The target is the bacterial ribosomal silencing factor RsfS.

Target sequence: MEPLELAKKVVEILDELKAENIVMLDVKGMTPMCDYFVIATIISPLQSQAIVDRLEQFGKQQKVPRNLEGGPSSKWILVDLGDVIVHLFGKEERLYYNLEELWKRKS

Starting binder sequence: MREVEEALERARKEISRKFRALADLYLYEFEAAREEEEESVEELEELVERIIDRLERVAEEEEEPPEEMKEILEEIKEQLGEDLEEYKERARQ

The two are predicted to dock like this:
């Protein structure tokens, strides 16, 4: 699956599971880590666990890497799917890291 | 004893990886602002200062910051400095 299509499917999964403020960033050429960041706000540990489970299942089906940093109660979870890295932030973490400008500057 | 060392190493890797990801998100913010060309040189300078200050504060919150975290911070400072100078050069033309 092409990296853009992988990222779009991740966005669909996050939307189905009611993550808020979903943003897809094209980072090709800026970092060797991946082609796309997908960023979303999470509001509860149950939602976070559902999202992580669904993303791990999706990554397994697509035969891509599946590295997870942070557990369901973490306020910042990183899911590395190879070409796509997913960031799940709690609302307070967005404010702490001053990330509001990222949501204004979609590429 | 070995289990404690392995747990500490895993924690350091997690801290470094998340710090790298945060630095890359801030770099994306700067590059997007620079590409829009609606920002003044002064506004981009202020953005660089905010990015560096935030990253330094995050690093200072770690009692024993991993060496990679310090390397990432220096790398980002250099990259932002070069990108800002490139923008200033274009603005003079």
């Amino acid at each position: 699956m092409e990296p853009l299509e992988l990222a779009k499917k991740v966005v669909e999964i996050l939307d189905e599971l009611k993550a808020e403020n979903i943003v897809m960033l094209d980072v090709k050429g800026m970092t060797p880590m991946c082609d796309y960041f997908v960023i979303a706000t999470i509001i509860s540990p149950l939602q976070s666990q559902a999202i992580v489970d669904r993303l791990e299942q999706f990554g397994k089906q697509q035969k891509v890497p599946r590295n997870l940093e942070g557990g369901p109660s973490s306020k910042w979870i990183l899911v590395d799917l190879g070409d796509v890295i997913v960031h799940l932030f709690g609302k307070e973490e967005r404010l702490y890291y001053n990330l509001e400008e990222l949501w204004k500057r979609k590429s | 004893m070995r289990e404690v060392e392995e747990a500490l190493e895993r924690a350091r890797k997690e801290i470094s990886r998340k710090f790298r990801a945060l630095a890359d998100l801030y770099l994306y913010e700067f590059e997007a602002a620079r590409e829009e060309e609606e920002e003044s040189v002064e506004e981009l300078e202020e953005l660089v200062e905010r990015i560096i200050d935030r990253l330094e504060r995050v690093a200072e919150e770690e009692e024993e910051p991993p060496e990679e975290m310090k390397e990432i911070l220096e790398e980002i400072k250099e990259q932002l400095g070069e990108d800002l100078e490139e923008y200033k050069e274009r603005a003079r033309q």

All structures and effects described here come from modelling, and none has been checked by experiment.

The first mutant, A32T in helix 2 of the binder, is predicted to be neutral. Alanine has no steady partner, whereas threonine reaches the target's R105. The added contact apparently counts for little, and the starting design remains the parent.

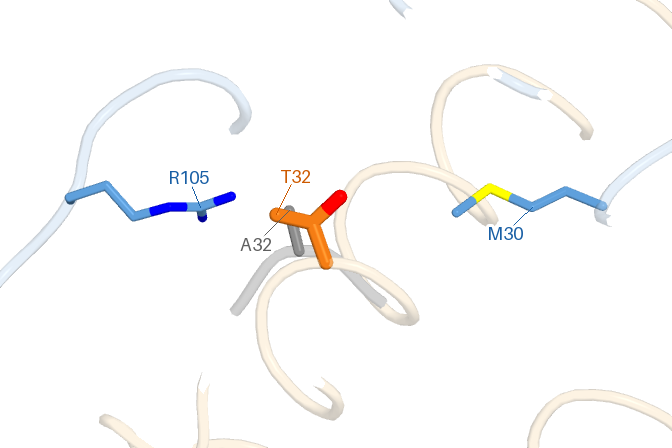
A32T near target M30 and R105, with the old side chain in gray, the new one in orange and target residues in blue. In every panel, a dashed line is a polar contact in that particular model; only those that persist from model to model count as bonds in the text.

L22F, in the same helix, is expected to reduce affinity. The parent's leucine lies against the target's aromatic W76 and Y97, but the mutant cannot be placed reliably on the target. Phenylalanine is also hydrophobic, so its larger, rigid ring may be the difficulty.

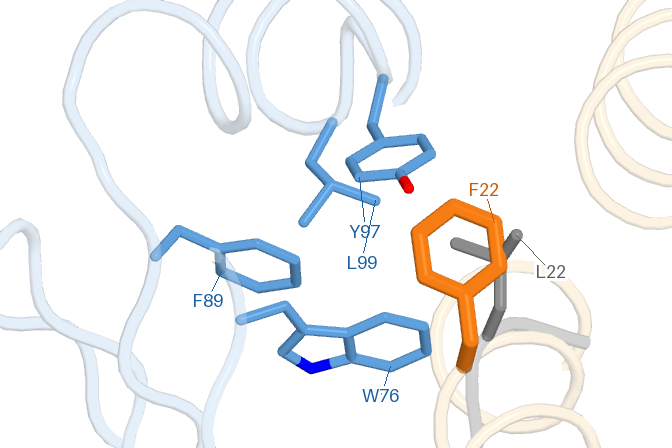
L22F with target W76, F89, Y97 and L99.

The double mutation Y28T/E29K is predicted to be deleterious. In the parent, Y28 covers a hydrophobic patch formed by the target's L25, V27 and M30, and E29 rests against target L102. The mutant has no well-defined binding mode. Loss of the ring or a new positive charge near target R105 could each be responsible.

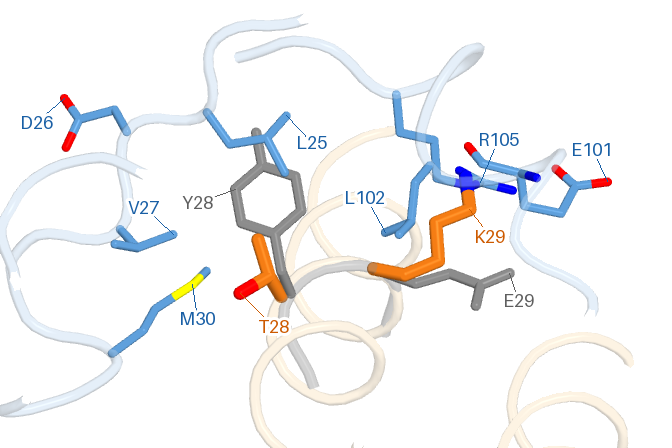
Y28T/E29K, overlaid on the parent's pose, with target L25, V27, M30, L102 and R105.

Combining Y26K in helix 2 with E61Q in helix 3 is expected to lower affinity. The parent's Y26 hydrogen-bonds to the backbone of target Y97 and touches L99, while its E61 hydrogen-bonds to target Y96. With both replaced, the model finds no convincing arrangement, and the effects of the two mutations cannot be separated.

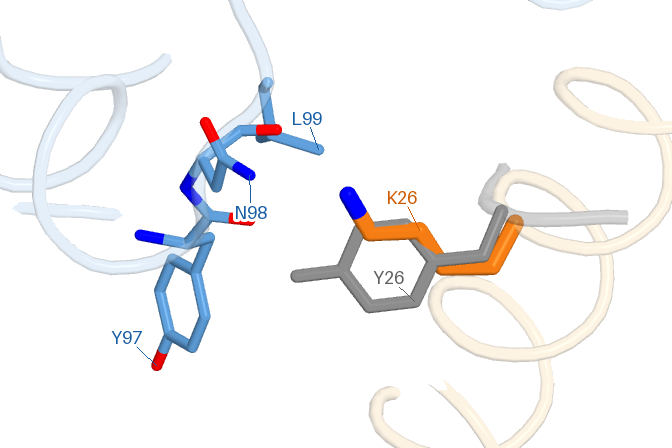
Y26K, overlaid on the parent's pose, with target Y97, N98 and L99.

For E36L, the predicted effect is deleterious. This helix 2 glutamate forms a salt bridge with target R105, which leucine cannot reproduce, and the mutant's placement becomes uncertain. The charge pair may help to hold this parent in position.

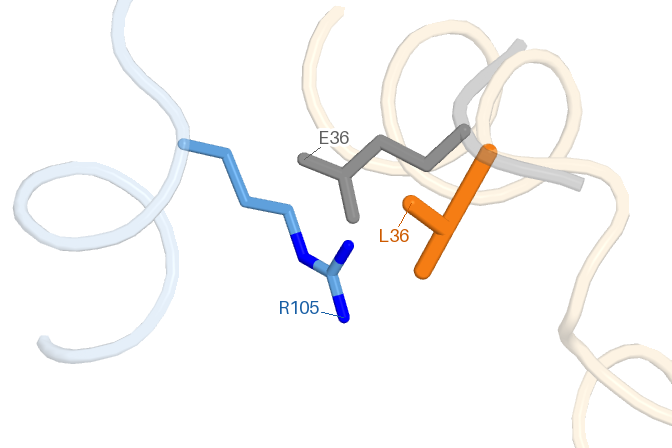
E36L, overlaid on the parent's pose, with target R105.

R17M is expected to leave affinity about the same. Arginine forms a salt bridge with target E69, whereas methionine lies against target L78 and D80. Binder K18 also gains contact with L78, and binder L47 with target W103. New packing plausibly offsets the lost charge pair, and the parent is retained.

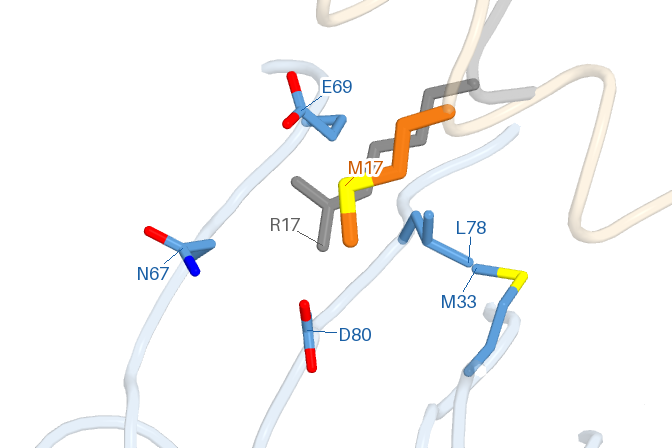
R17M with target E69, L78 and D80.

D24Y, in helix 2, is predicted to be strongly beneficial. Aspartate hydrogen-bonds to target T31 and touches F37; tyrosine instead spreads across the target's T31, P32 and M33. A broad ring probably suits this largely nonpolar loop better than a small charged group does.

The binder also shifts. Its R17 gains contacts with target M33 and N67 and a backbone hydrogen bond to E69, while its Y28, E31 and E61 lose their contacts with target V27, M30 and Y96, respectively. Part of the gain may therefore come from the new seating. This mutant becomes the parent.

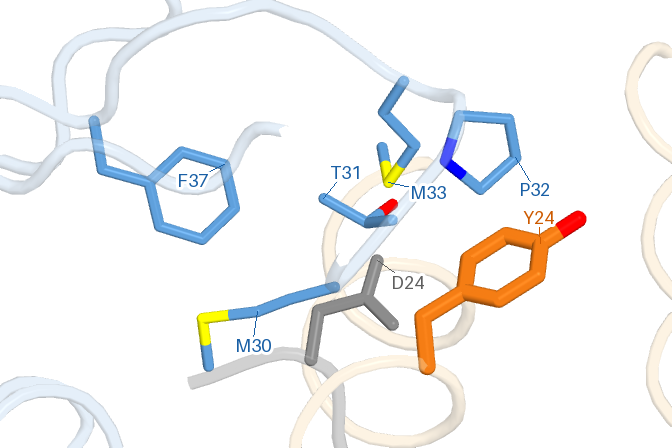
D24Y with target T31, P32, M33 and F37.

The conservative mutation R20K is expected to reduce affinity. Both side chains lie against target M33, so the contacts do not explain the difference. The flat guanidinium group of arginine may simply cover the methionine better.

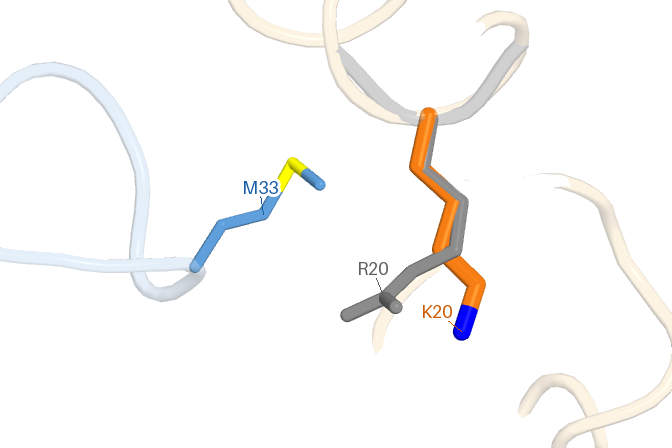
R20K with target M33.

E29S is predicted to be beneficial. In the current parent, the glutamate touches target L102 and forms a salt bridge with R105. Serine instead sits against R105 and hydrogen-bonds to it, and the neighbouring binder Y28 gains contact with target K106. A short polar group may let helix 2 settle against the target's C-terminal end, making the charge unnecessary. The mutation is carried forward.

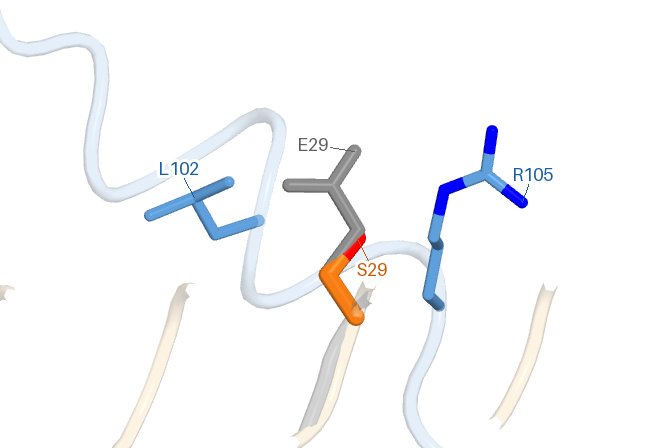
E29S with target L102 and R105.

Together, Y26A and A32Q are expected to enhance affinity. Position 26 gives up its hydrogen bond to the backbone of target Y97 and now only grazes L102. At position 32, an alanine that scarcely reached target R105 becomes a glutamine long enough to hydrogen-bond to S107.

Elsewhere, binder S29 meets target L102, and in helix 3, R50 gains a salt bridge with target E101 and D53 a backbone hydrogen bond to Y96. Binder L22 and L25 lose contact with target W76 and T31, respectively. Neither mutation can be credited alone, although the tyrosine is evidently dispensable in this setting. The double mutant is the new parent.

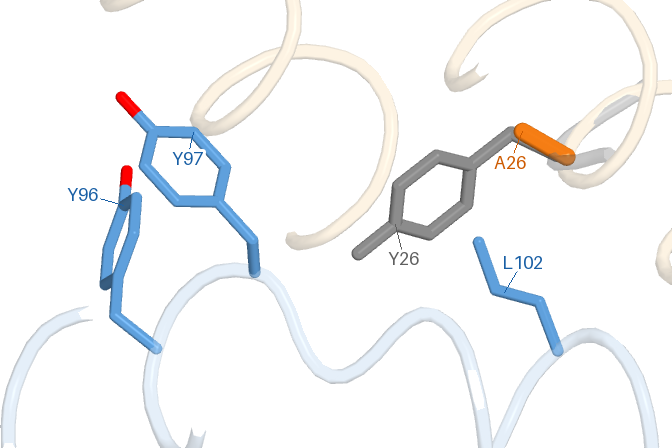
Y26A with target Y96, Y97 and L102.

A neutral effect is predicted for E36A with R54K. Binder E36 no longer has a steady partner in this parent, and alanine finds none either. In helix 3, lysine keeps the arginine's packing against target Y96 and Y97 and its hydrogen bond to the Y97 backbone, but loses the bond to the Y96 backbone and the salt bridge with E101. New interactions, of binder L47 with target R105 and binder R57 with target E93, may compensate. The pair is not kept.

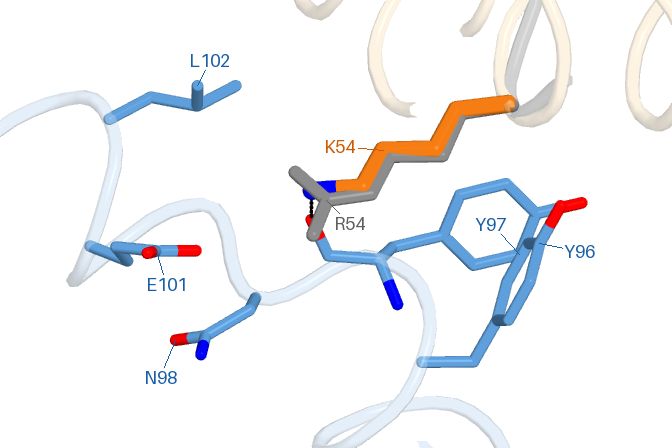
R54K with target Y96, Y97 and E101.

E39L, in the loop after helix 2, is predicted to make little difference. A salt bridge with target R105 gives way to a glancing contact. The charge pair seems to contribute little, perhaps because it lies at the rim, where water competes for both partners. The parent is unchanged.

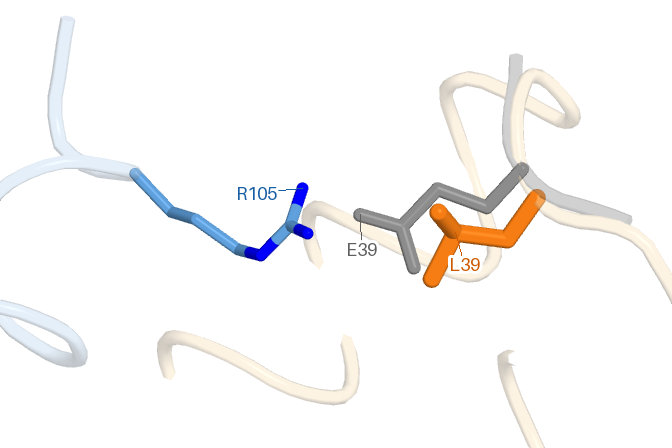
E39L with target R105.

The helix 4 mutation M69E is predicted to be neutral. Neither side chain engages the target steadily, which fits the outcome. Binder V58 gains a contact with target W76 to no evident advantage, and the mutation is set aside.

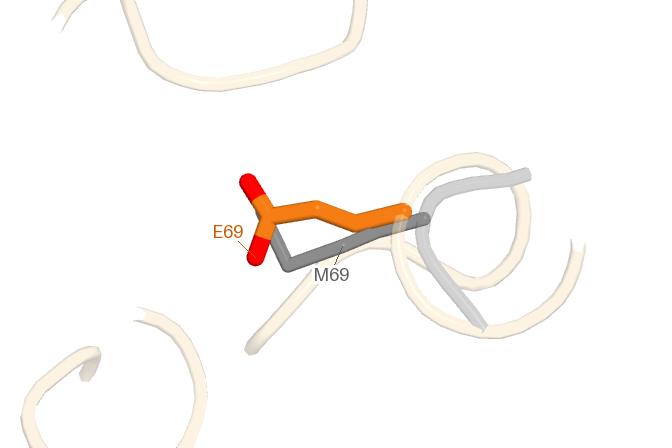
M69E in the binder, with no target residue close enough to be drawn.

K18V is expected to reduce affinity sharply. This helix 2 lysine extends along the target's E69, W76 and L78, hydrogen-bonds to the W76 backbone, and makes a backbone hydrogen bond with E69. Valine retains only packing with E69, and the binder adopts a different pose. The short, branched side chain presumably lacks both the reach and the polar tip that this site requires.

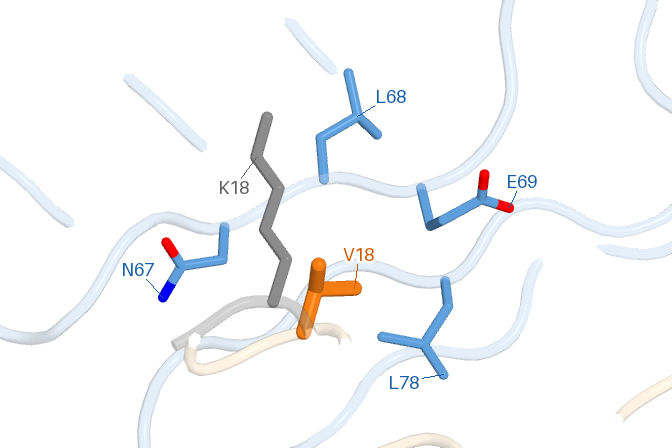
K18V, with the parent overlaid on the new pose, near target N67, E69 and L78.

With K18Y at the same position, the prediction is strongly deleterious. The lysine's network around target E69, W76 and L78 is replaced by no dependable binding mode at all. Since both a smaller and a bulkier residue fare badly, the site appears to favor a slender, flexible chain ending in a positive hydrogen-bond donor.

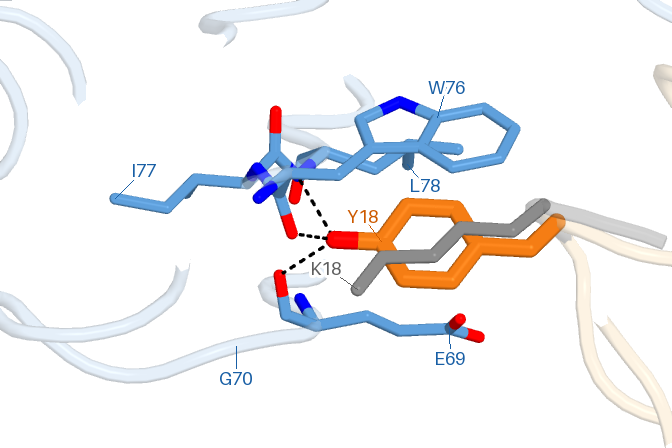
K18Y with target E69, W76 and L78.

The pair Y24W/L25R is expected to cause a large loss of affinity. Tryptophan keeps the tyrosine's contacts with target T31, P32 and M33. Arginine, however, leaves the leucine's hydrophobic partners M30, F37 and L99, lying instead against target L102 and W103 and hydrogen-bonding to the L102 backbone. The binder shifts, its A21 losing target F37 and its S29 losing L102 and the hydrogen bond to R105. A charge in a nonpolar pocket is the likelier cause, though neither mutation is examined alone.

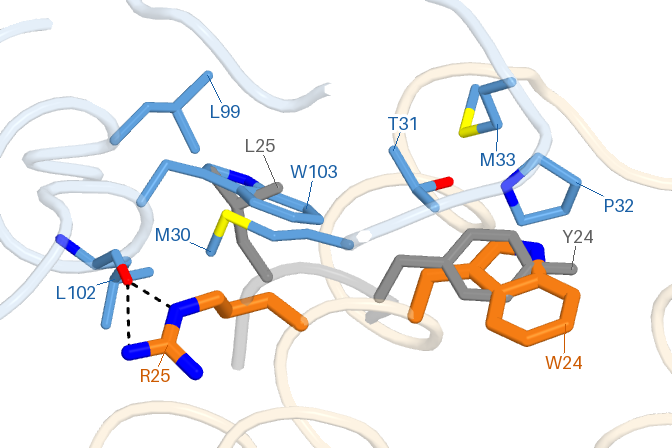
Y24W/L25R with target M30, T31, P32, M33, L99, L102 and W103.

No appreciable change in affinity is predicted for E68V. This helix 4 position has no steady contact with the target as either glutamate or valine, so the parent stands.

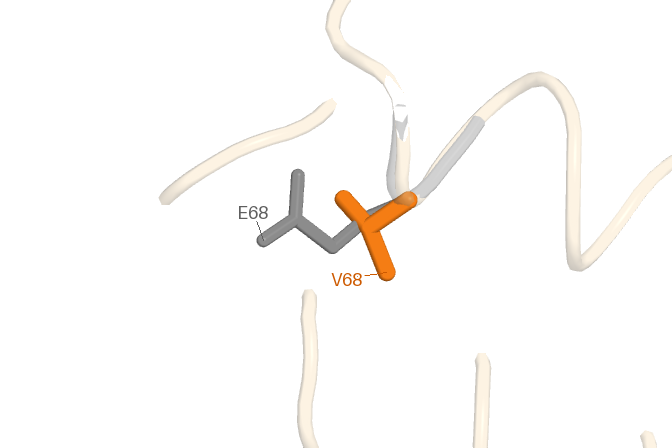
E68V in the binder, with no target residue near enough to be shown.

R50Y, in helix 3, is predicted to be neutral. The salt bridge with target E101 is exchanged for a hydrogen bond to the Y97 backbone and packing against L102. Meanwhile, binder D53 loses its backbone hydrogen bond to target Y96, and binder R54 loses its bonds to the Y97 backbone and E101. Gains and losses appear to cancel, and the mutation is not adopted.

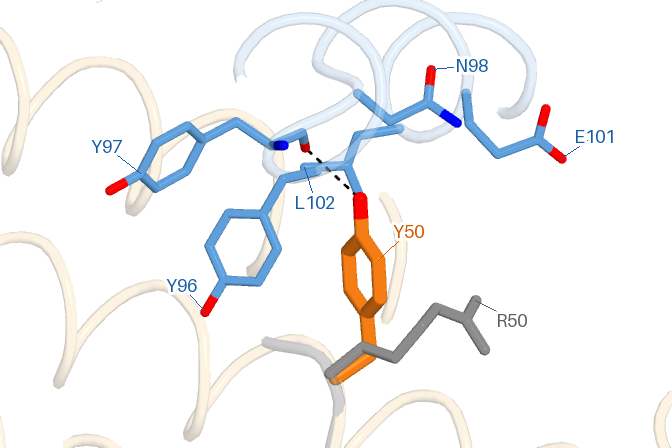
R50Y with target Y96, Y97, E101 and L102.

The best design overall carries D24Y, Y26A, E29S and A32Q, all in helix 2. It is predicted to bind far better than the starting design, with a confidently modelled interface.

Final binder sequence: MREVEEALERARKEISRKFRALAYLALYSFEQAREEEEESVEELEELVERIIDRLERVAEEEEEPPEEMKEILEEIKEQLGEDLEEYKERARQ

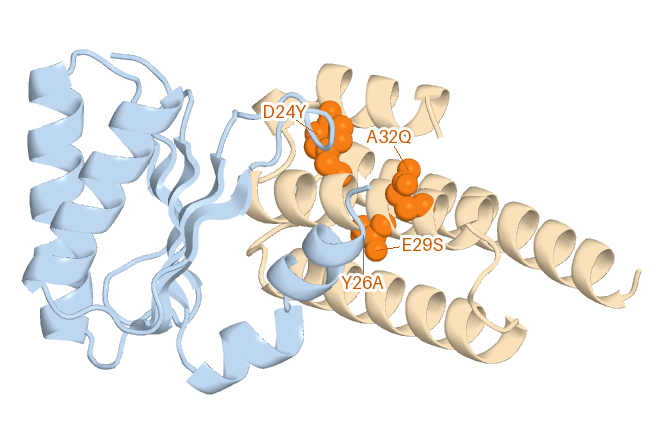
The final complex, with the target in pale blue, the binder in pale orange and the side chains that differ from the start as orange spheres.

For RsfS, the predictions favor a binder whose helix 2 presents a nonpolar centre flanked by polar side chains. At the centre, Y24 covers the target's T31–M33 loop, L25 fits among target M30, F37, L99 and L102, and L22 meets target Y97 and L99. Toward one end, lysine is preferred at position 18, beside target E69, W76 and L78, and arginine at position 20, against M33. Toward the other, a small polar residue at 29 suits target R105, and glutamine at 32 is favored in combination with alanine at 26. Helix 3 supports this face, with R54, R57 and V58 against target Y97 and with R50 and R54 pairing with target E101.

The predictions argue against valine or tyrosine at 18, phenylalanine at 22 and, less certainly, a charge at 25. Individual salt bridges, such as those from binder positions 17, 39 and 50, appear replaceable in the parents where they are mutated, although that from position 36 seems to matter in the starting pose. Little is expected from changes at 68 and 69 in helix 4, which make no steady contact with the target.